The target is endoribonuclease L-PSP from Lactobacillaceae.

Target sequence: MKKAVATKQAPQALGPYSQAVVCGKMVYCSGQIGLDPKTNQLAKEVDQQAKQALHNLKAVLTATGTTPADVVKVTVFMTNIEDFQLVNQIYSQFFVDQQCLPARSAVGVQALPAGALVEIEAIAQKKKGSKSNE

Starting minibinder sequence: MSSRTPLVYYLRQVARKGGRMDERDRRRLRIALRLAEEDPDSFRGFDPEMVDNPELRAALARAGATDDPEERRRSLREARRYLERQ

Every structure and binding effect here, however plausible, is computed rather than measured.

Our first design is Y10→M/Q13→I/R24→Y. In the starting binder, our initial template, Y10 on helix 1 hydrogen-bonds to the backbone of target E82 and rests against Q85 and L86. Binder Q13 and R24 only graze target E82 and N80, respectively. The combination is predicted to impair binding severely. No reliable bound arrangement emerges. Losing the tyrosine is a plausible cause, but three changes share the blame.

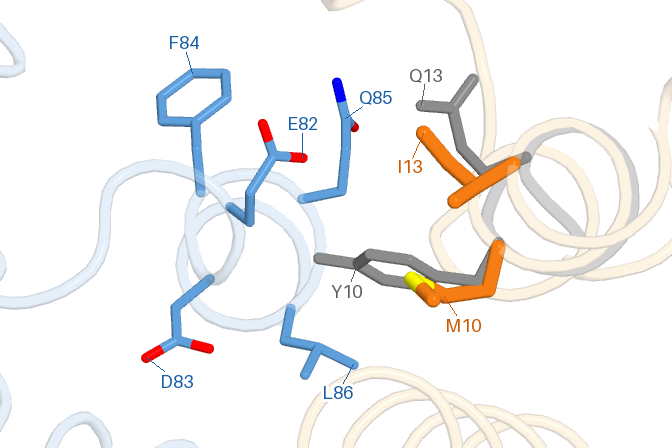
Y10→M/Q13→I near target E82, Q85 and L86, with old side chains in gray, new ones in orange and target residues in blue. In every panel, a dashed line is a polar contact in that particular model; the discussion ignores those that don't recur across predictions.

Next comes P6→Q/Y10→E, replacing that tyrosine and a helix 1 proline that nestles against target Q85, L86 and Q89. This is expected to reduce affinity sharply. The binder cannot be placed with confidence, perhaps because glutamate removes the ring and brings negative charge toward target E82 and D83.

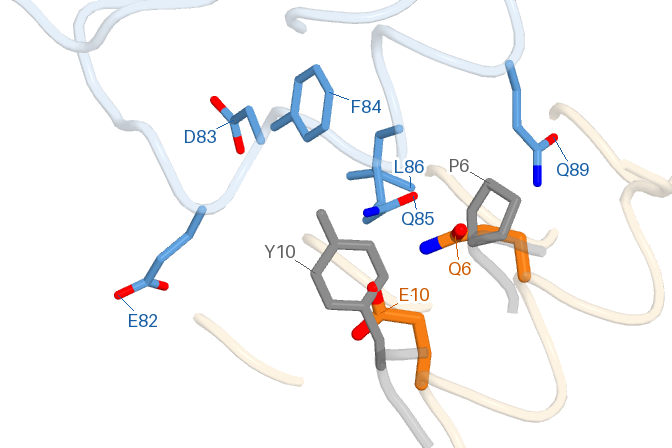
P6→Q/Y10→E beside target E82, Q85, L86 and Q89.

With P6→N/Q13→M/R34→N, we change the proline, the lightly engaged glutamine, and a helix 2 arginine that forms a salt bridge with target D47. The set is predicted to destabilize the complex greatly. It yields no dependable structure, possibly because both helices give up contacts at once.

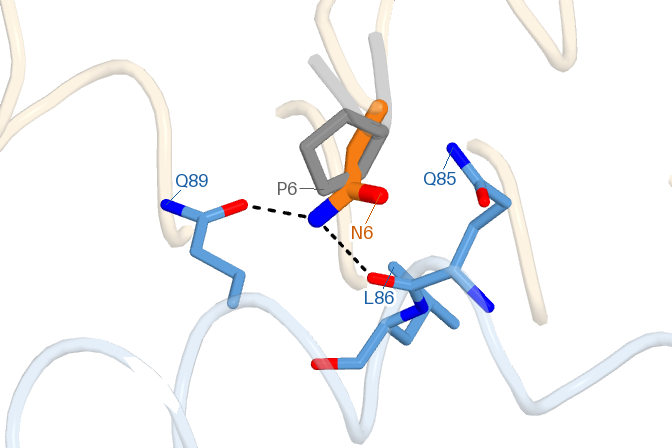
P6→N beside target Q85, L86 and Q89.

Now take P6→R/Q86→R. The proline sits against the target's Q85 to Q89 stretch, while the binder's terminal Q86 has no lasting contact. These changes are predicted to be very harmful. Again no clear placement appears, and a long, charged arginine may simply not fit the proline's spot.

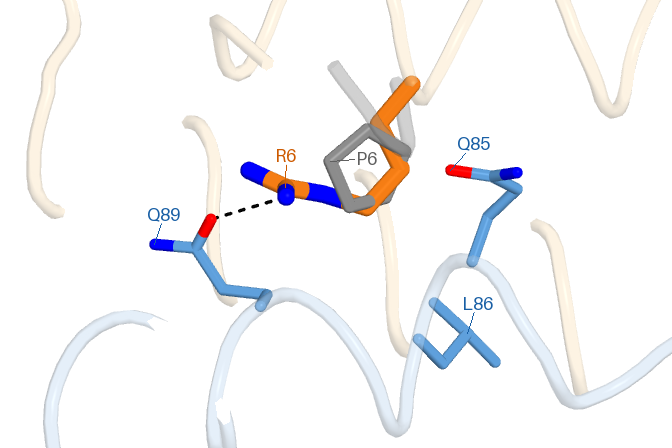
P6→R with target Q85, L86 and Q89.

R4→T/Y10→M alters a loop arginine that brushes target Q85, along with the hydrogen-bonding tyrosine. The pair is predicted to impair binding. Binder T4 still brushes Q85, but M10 keeps only the contact with target L86. Methionine has neither hydroxyl nor ring, so the lost backbone bond and Q85 packing probably explain the result.

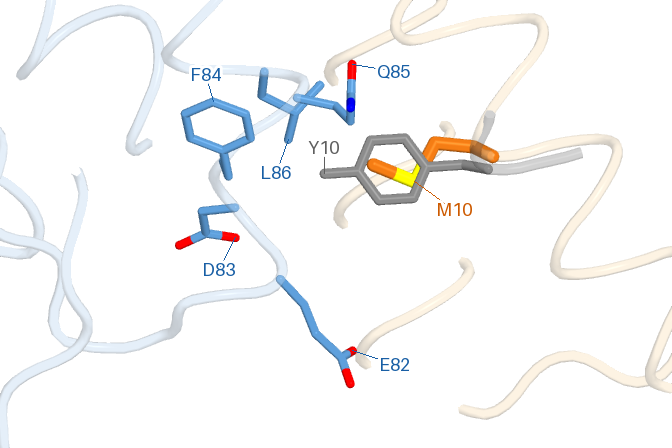
Y10→M facing target E82, Q85 and L86.

Consider R28→H/A61→R. On helix 2, R28 lies against target E82 and L86 and pairs with D83; A61 on helix 3 is outside the interface. Affinity is expected to stay about the same. Histidine keeps the E82 contact and hydrogen-bonds to D83, while binder R27 takes over the salt bridge, which may even out the exchange. We keep the starting template.

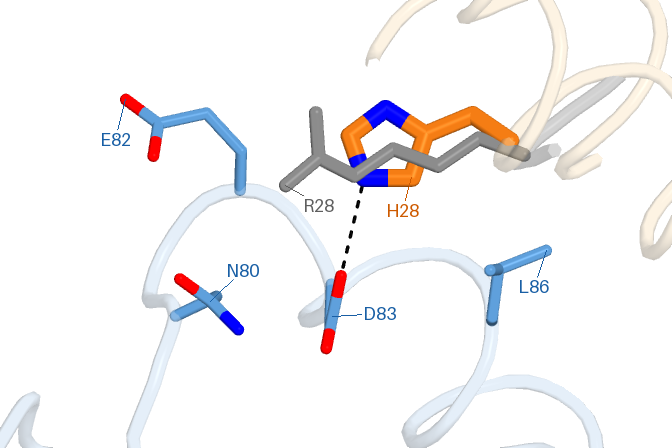
R28→H among target N80, E82, D83 and L86.

R28→H/L35→G combines that change with one at a helix 2 leucine touching target D47 and Q89. This design is predicted to destabilize the complex. Binder H28 and R27 behave as before, but G35 makes no lasting contact. Glycine is the likely culprit, since it removes packing surface and tends to loosen helices.

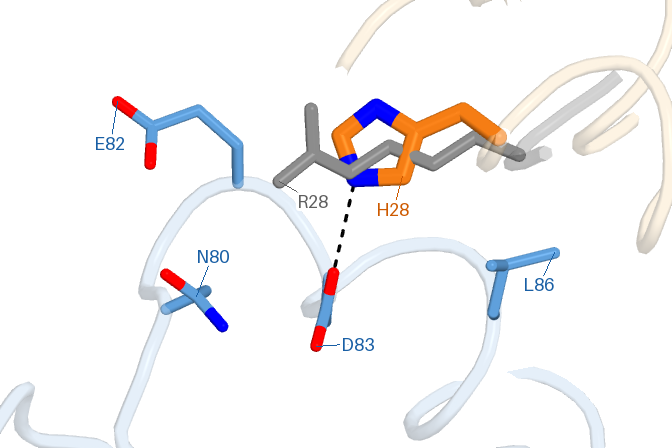
R28→H next to target E82, D83 and L86.

Staying on helix 2, we have R27→Q/R30→D/I31→V. R27 grazes target E45, R30 has no regular partner, and I31 fits against target E45, D47 and L86. Together, the changes are expected to reduce affinity. Valine retains those neighbors, but binder D30 sits near target E45, and binder L35 loses target Q89. Repulsion between the two acids may contribute.

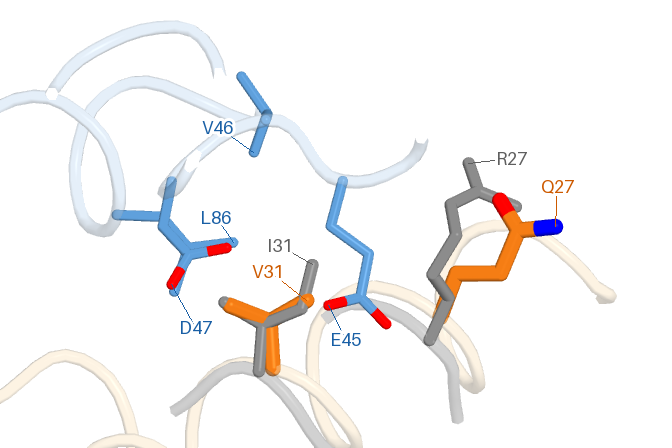
I31→V/R27→Q near target E45, D47 and L86.

In M1→N/R28→H, we replace the first residue, which has no stable contact, and again the arginine paired with target D83. The design is predicted to improve binding and becomes the template. H28 touches target E82 and hydrogen-bonds to D83, while binder R24 and R27 form salt bridges with E82 and D83, respectively. The smaller histidine may give those arginines room. However, it brought no predicted gain alongside A61→R, so we cannot credit it alone.

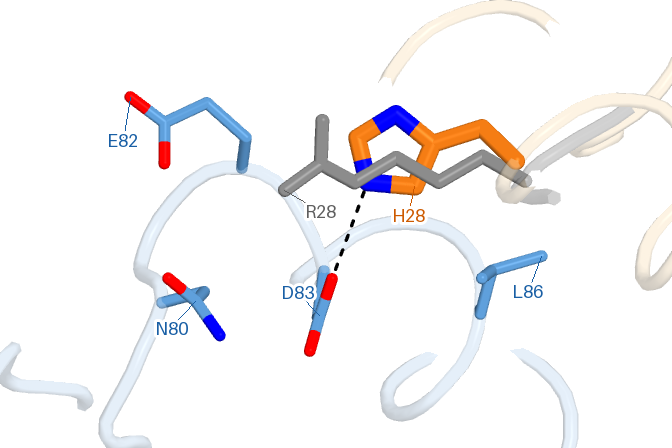
R28→H alongside target N80, E82 and D83.

P6→A/H28→R/D47→G changes the proline beside target Q85, the histidine bonded to target D83, and the binder's own D47, an unengaged loop residue. The combination is predicted to be harmless, with no gain, so the template stays. The backbone of A6 bonds to target Q89, which also trades binder D39 for S42, and binder L35 reaches target I90. R28 recovers its old contacts, but binder R24 loses target E82. Gains and losses may cancel.

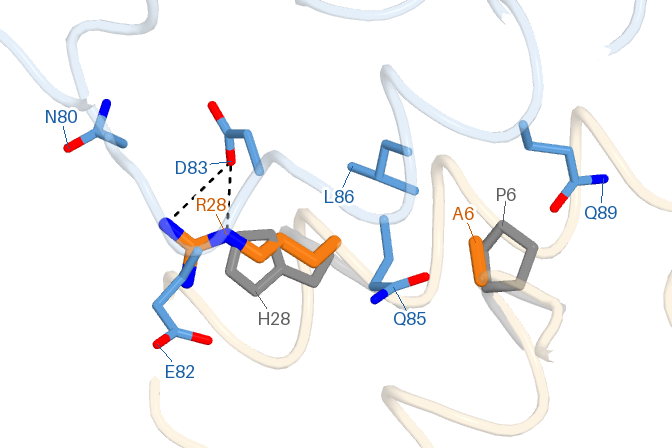
P6→A/H28→R with target E82, D83, Q85, L86 and Q89.

S42→T/R44→D/N53→D involves three loop positions, none in sustained contact with the target. The changes are expected to enhance affinity, and all three join the template. The new residues also lack steady contacts, while binder L35 gains target I90 and binder D39 loses its bond to target Q89. The effect may be indirect; the contacts do not really explain it.

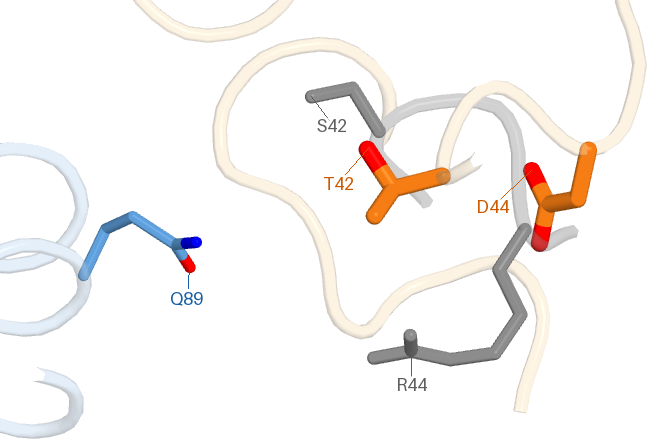
S42→T/R44→D with target Q89.

What about Y9→W/L35→F? On helix 1, Y9 leans on target Q85, while L35 now meets target L86, Q89 and I90. The larger side chains are predicted to be harmful. W9 keeps Q85 and F35 adds target D47, but binder P6 loses target L86, and a salt bridge from binder E38 to target K51 disappears. Extra bulk may push neighboring contacts apart.

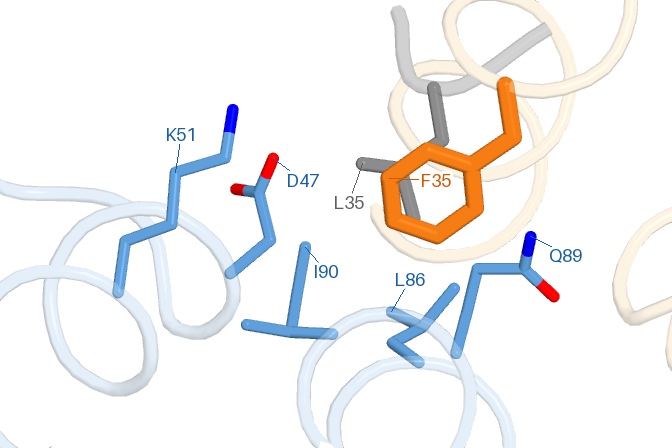
L35→F among target D47, K51, L86, Q89 and I90.

R27→K/I31→V changes the arginine now paired with target D83 and the isoleucine against target E45, D47 and L86. This is predicted to impair binding. Lysine does not maintain the bridge, although valine keeps its neighbors and binder R30 pairs with E45. Arginine's reach may matter beyond its charge, or valine may fill the space less well.

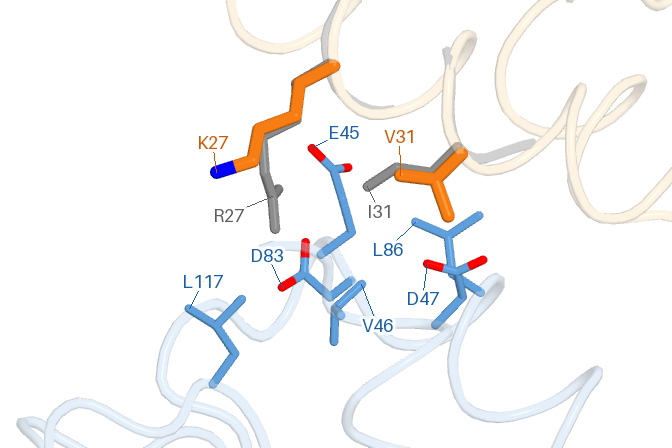
I31→V/R27→K near target E45, D47, D83 and L86.

Back on helix 1, P6→N/Y9→L replaces two residues that rest on target Q85. The pair is predicted to destabilize the complex. N6 hydrogen-bonds to target Q89 and the Q85 backbone, but L9 loses touch. Binder Y10 also gives up its bond to target E82 and its Q85 packing, and target L86 trades binder L35 for H28. The new hydrogen bonds apparently cannot repay that disruption.

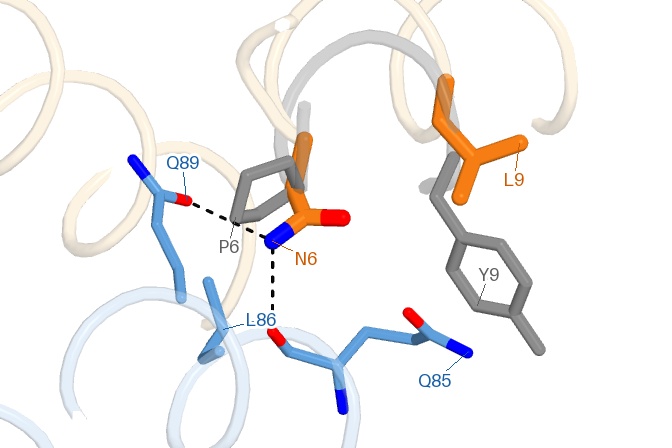
P6→N/Y9→L beside target Q85, L86 and Q89.

R27→N/R34→M replaces two helix 2 arginines, the first paired with target D83, the second paired with target D47 and lying against E45. These changes are expected to reduce affinity drastically. No trustworthy complex emerges, which suggests that this acidic surface needs positive partners, though we cannot separate the two contributions.

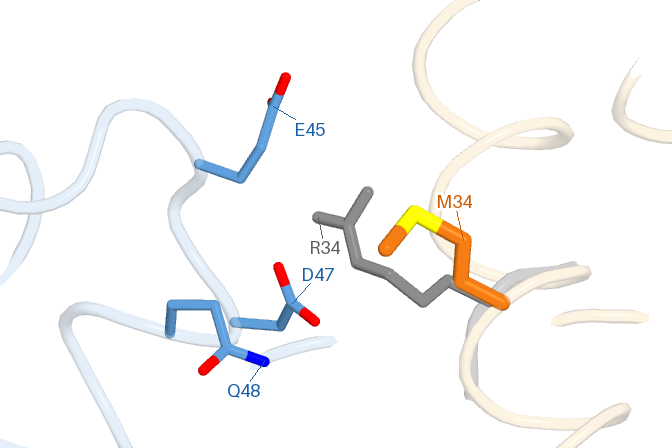
R34→M near target E45, D47 and Q48.

Now consider T5→S/P6→A. Loop residue T5 has no persistent contact, and P6 touches target Q85, L86 and Q89. The design is predicted to stabilize the complex, and both changes enter the template. S5 just brushes Q89, while A6 stays against Q85 and L86 and bonds to Q89 through its backbone. Unlike proline, alanine has a backbone NH to donate, and it adds no bulk. That is a plausible explanation, although serine may contribute.

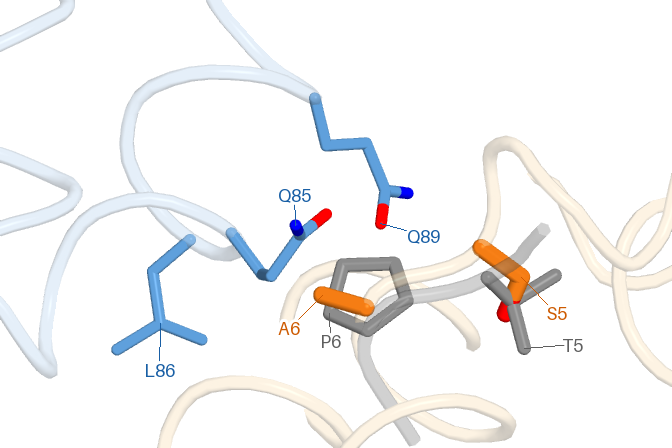
P6→A/T5→S facing target Q85, L86 and Q89.

L33→A/D47→Y/G64→A changes binder positions in helix 2, a loop and helix 3, all without regular target partners. Binding is predicted to be essentially unchanged, and the template stays. Binder A6 now packs against target Q89 and binder T42 hydrogen-bonds to it, but these additions seem to count for little.

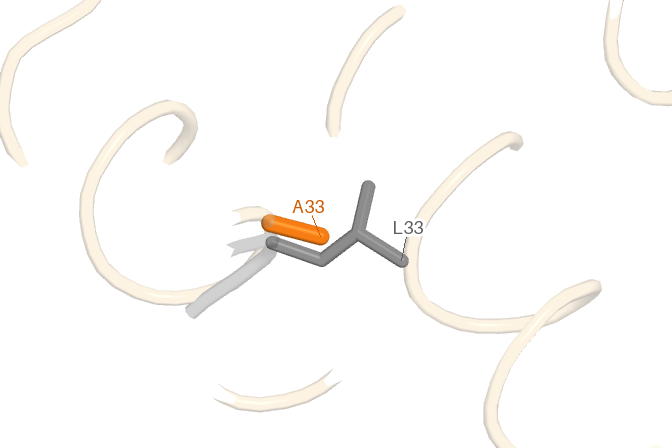
L33→A, with no target residue close enough to draw.

D52→N/S75→A alters a loop residue and a helix 4 residue, neither engaging the target. The pair is predicted to be harmless but offers no advantage, so it is not carried forward. The replacements also stay out of the interface, which probably explains why.

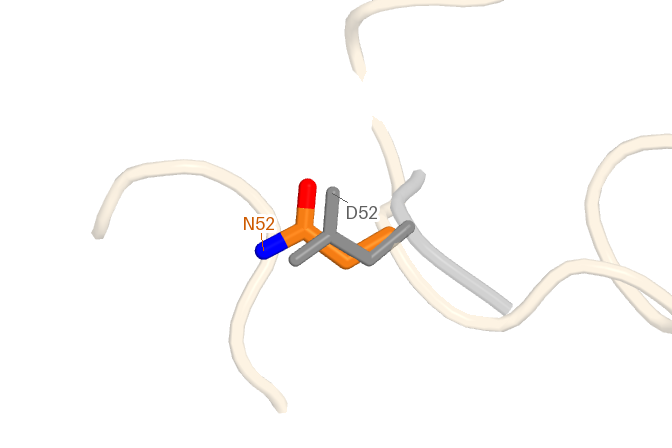
D52→N, with no target residue within drawing range.

In Y10→L/H28→K/D39→H, the tyrosine being replaced now bonds to the backbones of target E82 and Q85. H28 bonds to target D83, and loop residue D39 has no steady partner. The changes are predicted to impair binding. L10 touches only target L86; K28 touches L86 and pairs with target E82 instead of D83; H39 reaches target Q93. As with methionine, a hydrophobic side chain seems unable to replace tyrosine's backbone bonds, though the other changes may matter too.

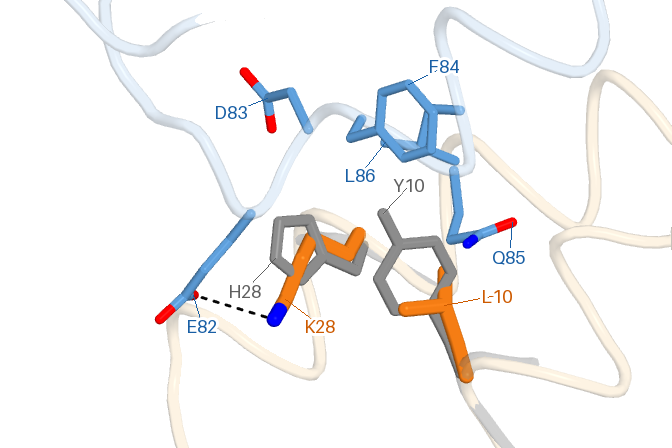
Y10→L/H28→K near target E82, D83, Q85 and L86.

The best design overall therefore carries M1→N/T5→S/P6→A/R28→H/S42→T/R44→D/N53→D. Together these changes are expected to enhance affinity greatly over the start, and the interface is modelled with confidence.

Final sequence: NSSRSALVYYLRQVARKGGRMDERDRRHLRIALRLAEEDPDTFDGFDPEMVDDPELRAALARAGATDDPEERRRSLREARRYLERQ

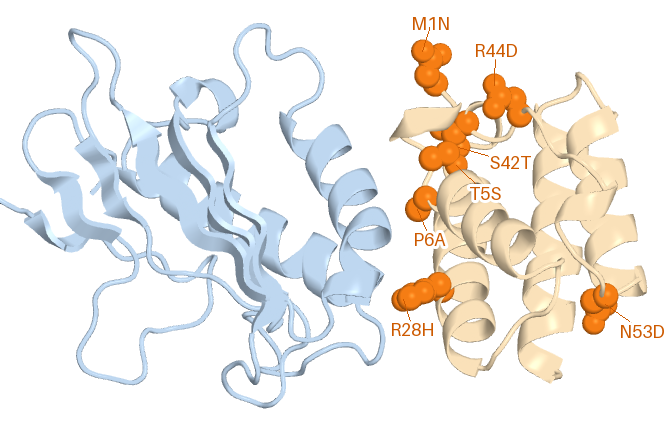
The whole final complex, with the target in pale blue, the binder in pale orange and side chains that differ from the start as orange spheres.

So what does this target want? Along its Q85, L86 and Q89 surface, the predictions favor a small residue with a free backbone NH at binder position 6, a tyrosine at 9, and especially a tyrosine at 10, whose ring packs while its hydroxyl can bond to the target backbone. On helix 2, they favor medium-sized hydrophobic side chains, with binder I31 and L35 gathered around target L86.

Around that core, the predictions favor complementary charge: binder R24, R27 and R34 opposite target E82, D83 and D47, binder E38 opposite target K51, and a compact hydrogen-bonding histidine at binder position 28. Although the evidence comes from combined changes, they argue against replacing binder Y10, putting larger polar residues at 6, shortening I31, using glycine or phenylalanine at 35, removing the arginines at 27 and 34, or placing an acid next to target E45.